Designing a nanobody against an Idiomarina PEGA domain-containing protein

Target, the PEGA domain-containing protein from Idiomarina: MKKALLLAASLSLLTTACAYQPHQETQVVDDRPQVSFVWQHDSVDADQAEVYVDGQRFGTVSEFAYPDNAVPVLIGEHVIEVRHGDTVLYSKRDYFGESISYKLEVTND

Starting nanobody, numbered sequentially along the chain: EVQLVESGGGVVQPGGSLRLSCVASRIDLDGNYMAWYRQTPGNQRDWLATIGSGGGTYYADSVKGRFTVSRDNAKNTVYLQMNSLRPEDTALYYCRDRLSGYWGQGTLVTVSS

Structure prediction before any mutation:
Amino acid sequence: MKKALLLAASLSLLTTACAYQPHQETQVVDDRPQVSFVWQHDSVDADQAEVYVDGQRFGTVSEFAYPDNAVPVLIGEHVIEVRHGDTVLYSKRDYFGESISYKLEVTND
Amino acid sequence: EVQLVESGGGVVQPGGSLRLSCVASRIDLDGNYMAWYRQTPGNQRDWLATIGSGGGTYYADSVKGRFTVSRDNAKNTVYLQMNSLRPEDTALYYCRDRLSGYWGQGTLVTVSS
Repeated sequence: MKKALLLAASLSLLTTACAYQPHQETQVVDDRPQVSFVWQHDSVDADQAEVYVDGQRFGTVSEFAYPDNAVPVLIGEHVIEVRHGDTVLYSKRDYFGESISYKLEVTND
Repeated sequence: EVQLVESGGGVVQPGGSLRLSCVASRIDLDGNYMAWYRQTPGNQRDWLATIGSGGGTYYADSVKGRFTVSRDNAKNTVYLQMNSLRPEDTALYYCRDRLSGYWGQGTLVTVSS
């Protein structure tokens, strides 16, 4: 009973909103940033829009659509582009941090 | 079995140079990209540089102009050329590829007089 009580207390205080420490001890195993896309472009299909990270094609936007899918990238600075053929529809240079999920919204501009 | 192996570390004086290597045995670097990191005593791992399959490179501000990342796809190897080394560059250096969620053993660089 005393050990079960201590485990319950440990489980409830780990982070800001939800849980105490023990729930997420394995998060260090894969610390890569995760990138998802919200597709709001009117004239190009997400299936035809291609994701490039640092000049390398990673797949289509539909493959990495928020909320169900994401592409892991390395920790560090990246340029993420969305291209349709030769046209760059979206470009973002940013630092992508450990264990953070990123939601990139692609609009008509 | 499949591993990224860092090498080329050693002891060097301030102002010196070293070239680190990252060799992958089963990873096709043509279709992937690689990054270099280091961990200094008492700190978390820091990102240093990234090289993509198309040859694009990105650097942390702390190493721009001193470090150069390069790739030799025929040897399945990525290099980190480190020039103008300073005592604060003393660290354990790691490489990592897009496909692996693992850290290798690292290679130690010591910059001291």

Every structure and binding effect described here is computed, not measured.

1. S100Q lengthens the binder's Ser100, a CDR3 residue that grazes target Arg32. Summary for S100Q: a predicted setback. The variant has no reliable pose, and so faint an original contact does little to explain why.

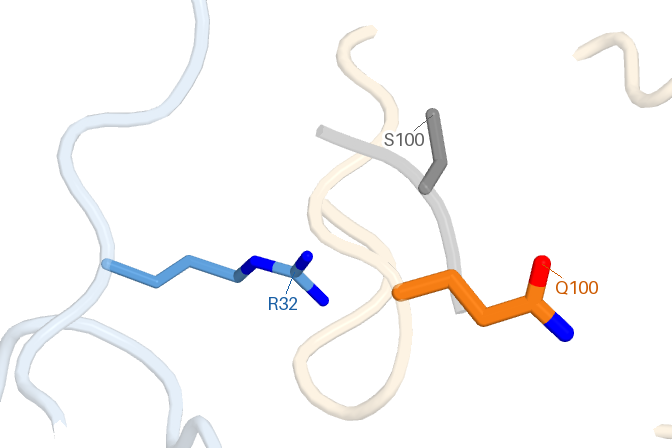
S100Q near target Arg32, with the old side chain in gray, the new one in orange and target residues in blue. Throughout, dashed lines are the polar contacts of just the one model drawn; the text follows the consensus of the predictions, so the two can differ.

2. M34S replaces CDR1 Met34, which only brushes target Leu74. As a result, predicted affinity decreases, and no convincing complex forms. This position usually faces a nanobody's core, so a small polar serine may leave the loop poorly supported.

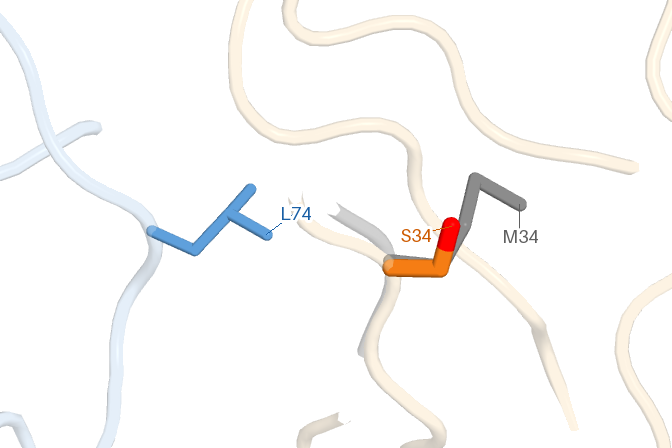
M34S beside target Leu74.

3. Y58K removes a CDR2 tyrosine that rests against target Asp54, Val79 and Arg93. It may render the binder less potent than the parent sequence, according to the prediction. With no dependable pose to inspect, one guess is that lysine's slim tip cannot replace the ring's broad contact.

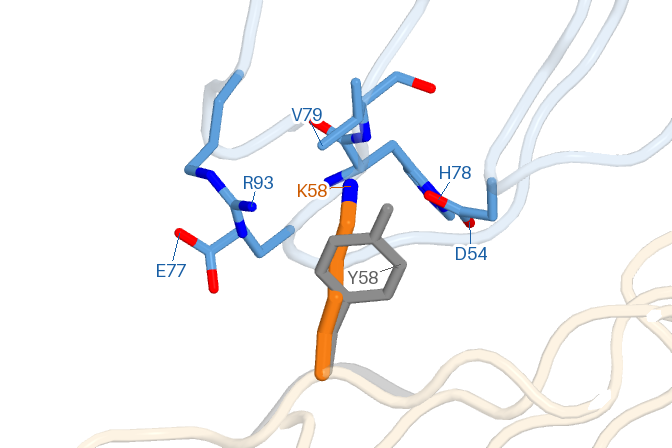
Y58K among target Asp54, Glu77, Val79 and Arg93.

4. Y33H/G52A/Y59F changes three binder residues. Tyr33 lies against target Phe58, Leu74 and His78 and hydrogen-bonds to Gln56 and Leu74, while Gly52 and Tyr59 skim target Asp54 and Glu77, respectively. The computed verdict is a setback, with the binder's placement uncertain. Histidine may be too polar for the patch Tyr33 covers, though any of the three could be responsible.

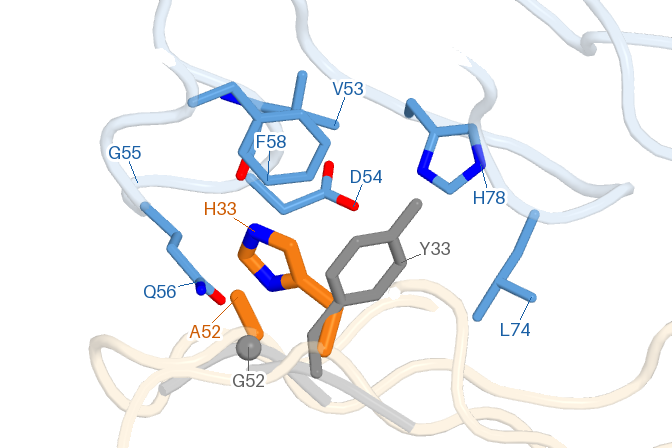
Y33H/G52A with target Asp54, Gln56, Phe58, Leu74 and His78.

5. G31R/R96T/R98V alters CDR1 and CDR3. The binder's Gly31 makes a backbone hydrogen bond to target Gln56, Arg96 forms a salt bridge with target Asp31, and Arg98 meets target Arg32 and Phe58. Modelled affinity decreases, and no clear pose emerges. Losing the salt bridge is one plausible cause among several.

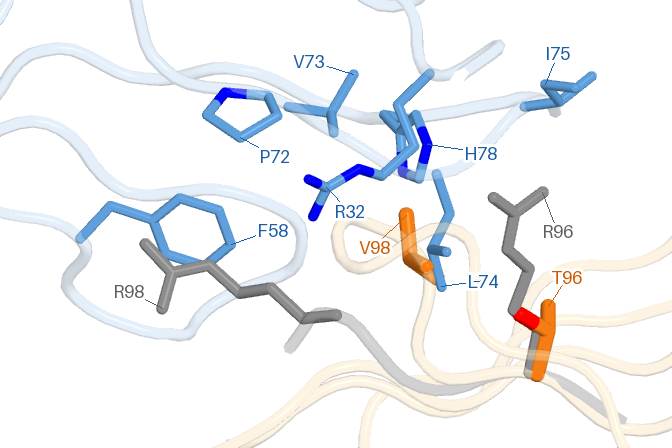
R96T/R98V near target Arg32, Phe58 and Leu74.

6. M34A shortens the binder's Met34, on the edge of target Leu74. The variant is predicted to bind less well and has no trustworthy pose. Nonpolar alanine fares like serine, which suggests that lost bulk matters more than polarity.

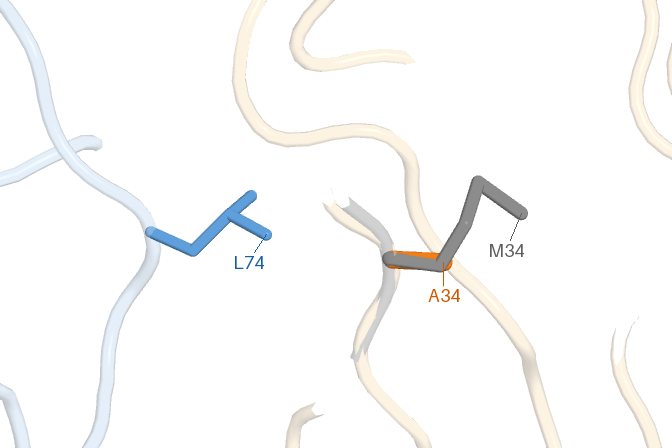
M34A next to target Leu74.

7. G52K/Y58V/R98A replaces the binder's Gly52, near target Asp54; Tyr58, against target Asp54, Val79 and Arg93; and Arg98, against target Arg32 and Phe58. Summary: a predicted setback, without a well-defined complex. Trimming two large side chains probably costs contact area, although the new lysine could also interfere.

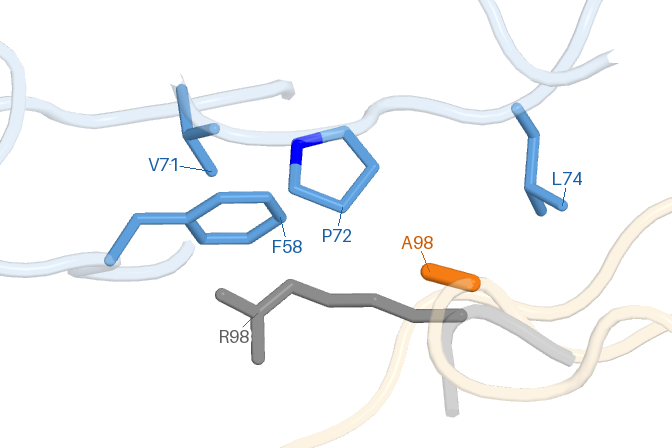
R98A with target Phe58, Pro72 and Leu74.

8. A35W puts the largest side chain at CDR1 Ala35, which lightly touches target Leu74. As a result, computed affinity drops. The binder finds no settled position, perhaps because the indole ring crowds the target or its own neighbors.

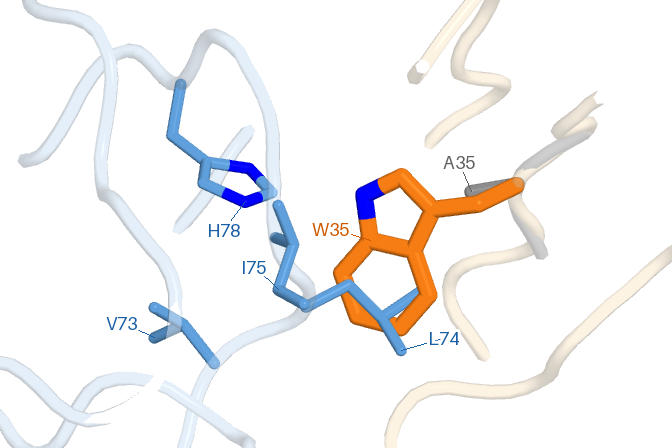
A35W near target Leu74, Ile75 and His78.

9. Y33M/Y58R/R98Y changes one residue in each CDR. Tyr33 covers target Phe58, Leu74 and His78, Tyr58 leans on target Asp54, Val79 and Arg93, and Arg98 contacts target Arg32 and Phe58. The trio is predicted to make the binder far more potent, and it becomes the parent sequence. In a shifted pose, Met33 rests on target Leu74. Arg58 forms a salt bridge with target Asp54 and hydrogen-bonds to the Glu77 backbone, despite the like-charged Arg93 nearby. Tyr98 keeps the backbone bond to target Arg32, nestles against Phe58, Pro72 and Leu74, and hydrogen-bonds to the Pro72 backbone. A ring likely suits that nonpolar patch, and arginine's broad tip may bridge partners that lysine could not, but the credit cannot be divided.

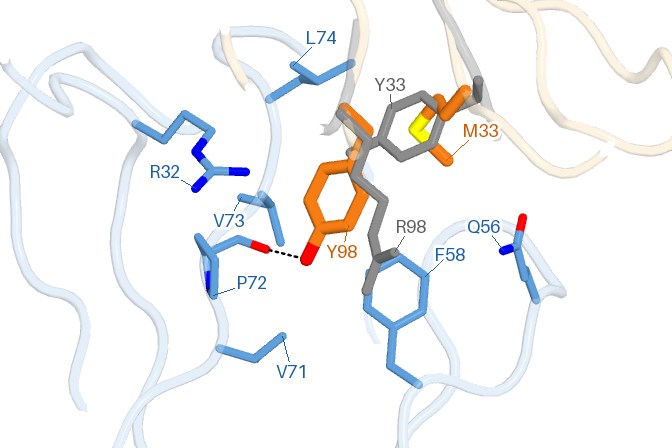
Y33M/R98Y with target Arg32, Phe58, Pro72 and Leu74.

10. S53L/R58T/Y98D replaces the binder's Ser53, which hydrogen-bonds to target Gln56, along with Arg58, paired with target Asp54, and Tyr98, seated by target Phe58. Summary: a large predicted setback. No credible pose remains, plausibly because the variant gives up a hydroxyl and a salt bridge while bringing a charge to a nonpolar patch.

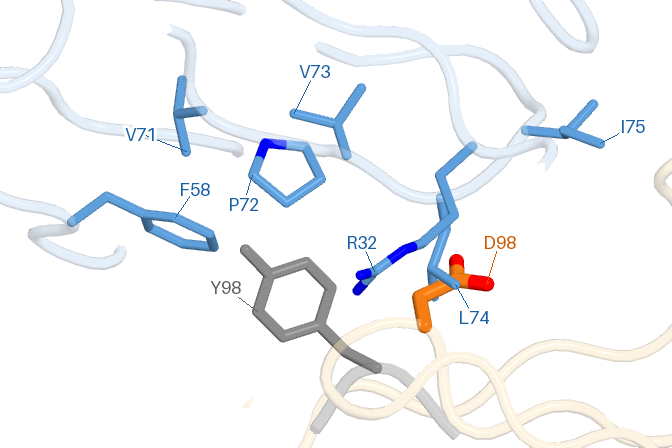
Y98D near target Arg32, Phe58, Pro72 and Leu74.

11. G31V/A35P/R96K changes the binder's Gly31 and Ala35, which graze target Gln56 and Leu74, respectively, and Arg96, which pairs with target Asp31 and lies against Arg32 and Leu74. Predicted affinity falls sharply, and the pose is unresolved. Lysine keeps the charge but may miss arginine's geometry, while valine or proline could strain the backbone.

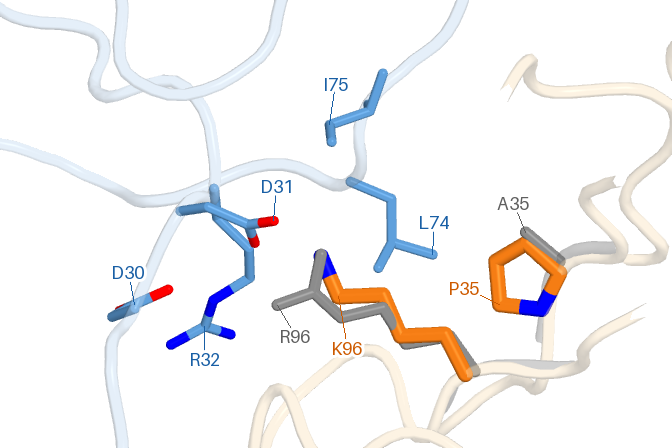
A35P/R96K with target Asp31, Arg32 and Leu74.

12. S53T/Y59R/Y98F alters the binder's Ser53, bonded to target Gln56; Tyr59, at the fringe of target Glu77; and Tyr98, which contacts target Arg32, Phe58, Pro72 and Leu74. The variant is expected to be much less potent and lacks a reliable pose. Phenylalanine drops a hydroxyl, threonine adds a branch and arginine adds a charge, but the contacts do not single out a cause.

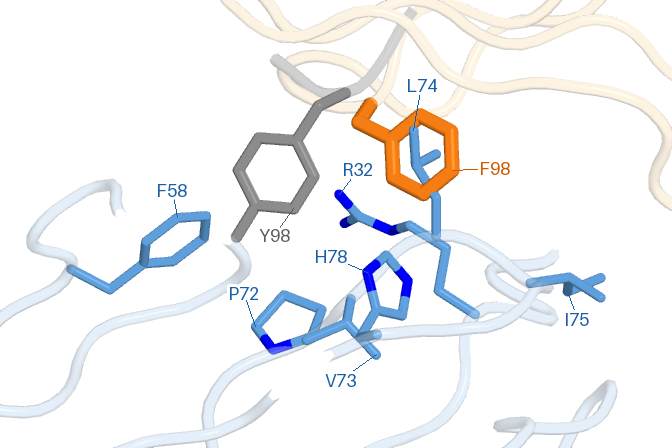
Y98F among target Arg32, Phe58, Pro72 and Leu74.

13. M33K/A35G changes two CDR1 residues by target Leu74: Met33 rests on it and Ala35 brushes it. The computed result is a major setback. The binder adopts a different pose, with Lys33 bonding to the backbone of target Gln40 and pairing with Asp42, and Gly35 making no lasting contact. A charge may be unwelcome beside Leu74, and a new salt bridge elsewhere does not appear to compensate.

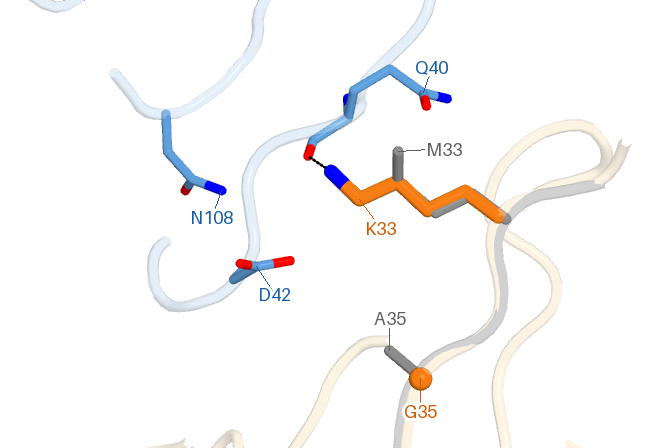
M33K/A35G with target Gln40, Asp42 and Asn108.

14. M34L/G101V replaces the binder's Met34, which skims target Leu74, and CDR3 Gly101, which has no persistent target contact. As a result, predicted affinity increases, and this becomes the parent sequence. Leu34 still only skims, while Val101 settles against target Val28 and Asp30. The binder's Met33 gains contacts with target Val53, Asp54 and Phe58, though Trp47 loses target Ile75, and Arg96 and Tyr98 ease off target Leu74. Valine probably adds useful surface while leucine preserves core bulk, but neither is tested alone.

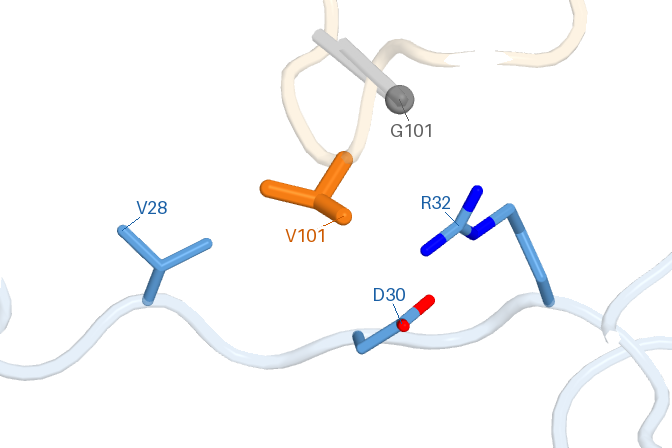
G101V beside target Val28, Asp30 and Arg32.

15. G31A/R96I/Y102F changes the binder's Gly31, close to target Gln56; Arg96, paired with target Asp31; and Tyr102, lying on target Val28. The prediction is a far less potent binder with no dependable pose. Isoleucine cannot form the salt bridge, a likely cost, but every trial that changes Arg96 also changes Gly31, so their effects remain entangled.

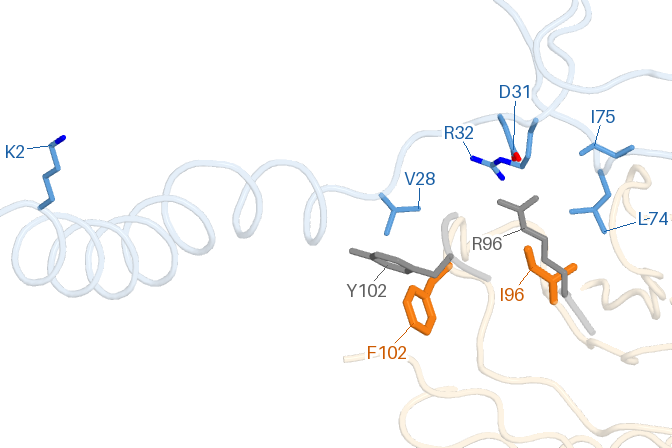
R96I/Y102F near target Val28, Asp31 and Arg32.

16. G52N adds an amide side chain at CDR2 Gly52, which has no steady hold on the target in the parent sequence. Summary for G52N: a predicted improvement, and the mutation is kept. Asn52 hydrogen-bonds to the backbone of target Asp54, and the binder's Ser53 gains a backbone bond to target Gln56, while Tyr98 loses its bond to target Pro72. A compact polar group seems to anchor CDR2 along this edge of the target.

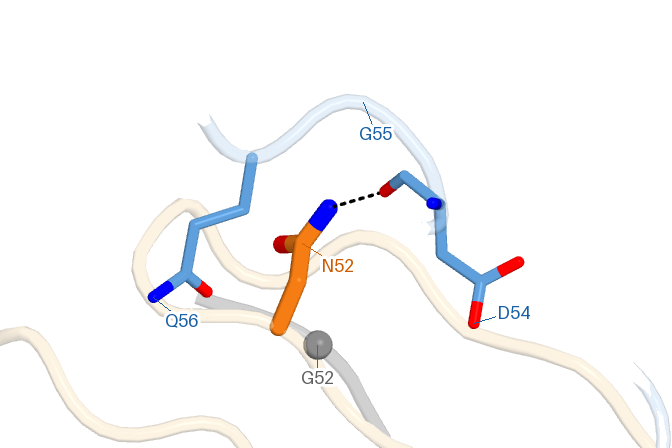
G52N with target Asp54, Gly55 and Gln56.

The best design carries Y33M/M34L/G52N/Y58R/R98Y/G101V. It has a confidently modelled interface and is predicted to bind far better than the starting nanobody.

Its sequence: EVQLVESGGGVVQPGGSLRLSCVASRIDLDGNMLAWYRQTPGNQRDWLATINSGGGTRYADSVKGRFTVSRDNAKNTVYLQMNSLRPEDTALYYCRDYLSVYWGQGTLVTVSS

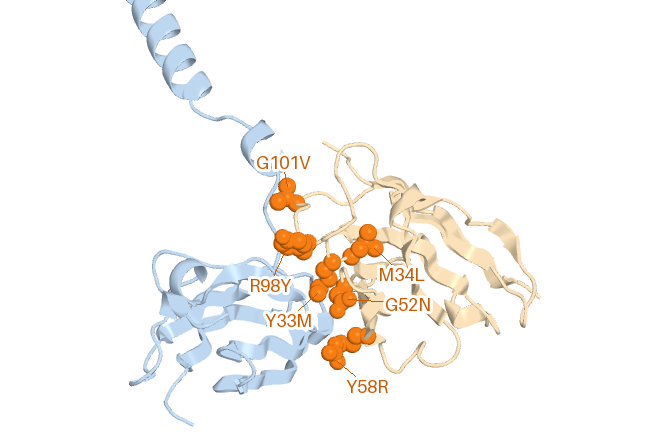
The whole complex, with the target in pale blue, the binder in pale orange and the side chains that differ from the start as orange spheres.

The predictions favor a binder that covers the target's nonpolar patch around Phe58 and Leu74, using methionine at binder position 33, tyrosine at 98 and a small alanine at 35. Beside these, framework Tyr37 holds target Ile75, and Trp47 lies on target Gly76, Glu77 and Tyr95. Valine at 101 and tyrosine at 102 extend the interface to target Val28.

Around that center, the favored side chains are polar and specific. The binder's Arg58 pairs with target Asp54 and Glu77, and its Arg96 pairs with target Asp31, which also hydrogen-bonds to framework Trp103. The binder's Asn52 bonds to the target Asp54 backbone, while its Ser53 and Gly31 bond to target Gln56.

The predictions disfavor shrinking binder position 34, or placing tryptophan at 35, lysine at 58 or glutamine at 100. Evidence from combined mutations, which is less certain, also argues against lysine at 33, aspartate at 98, and replacing Gly31, Ser53 or Arg96.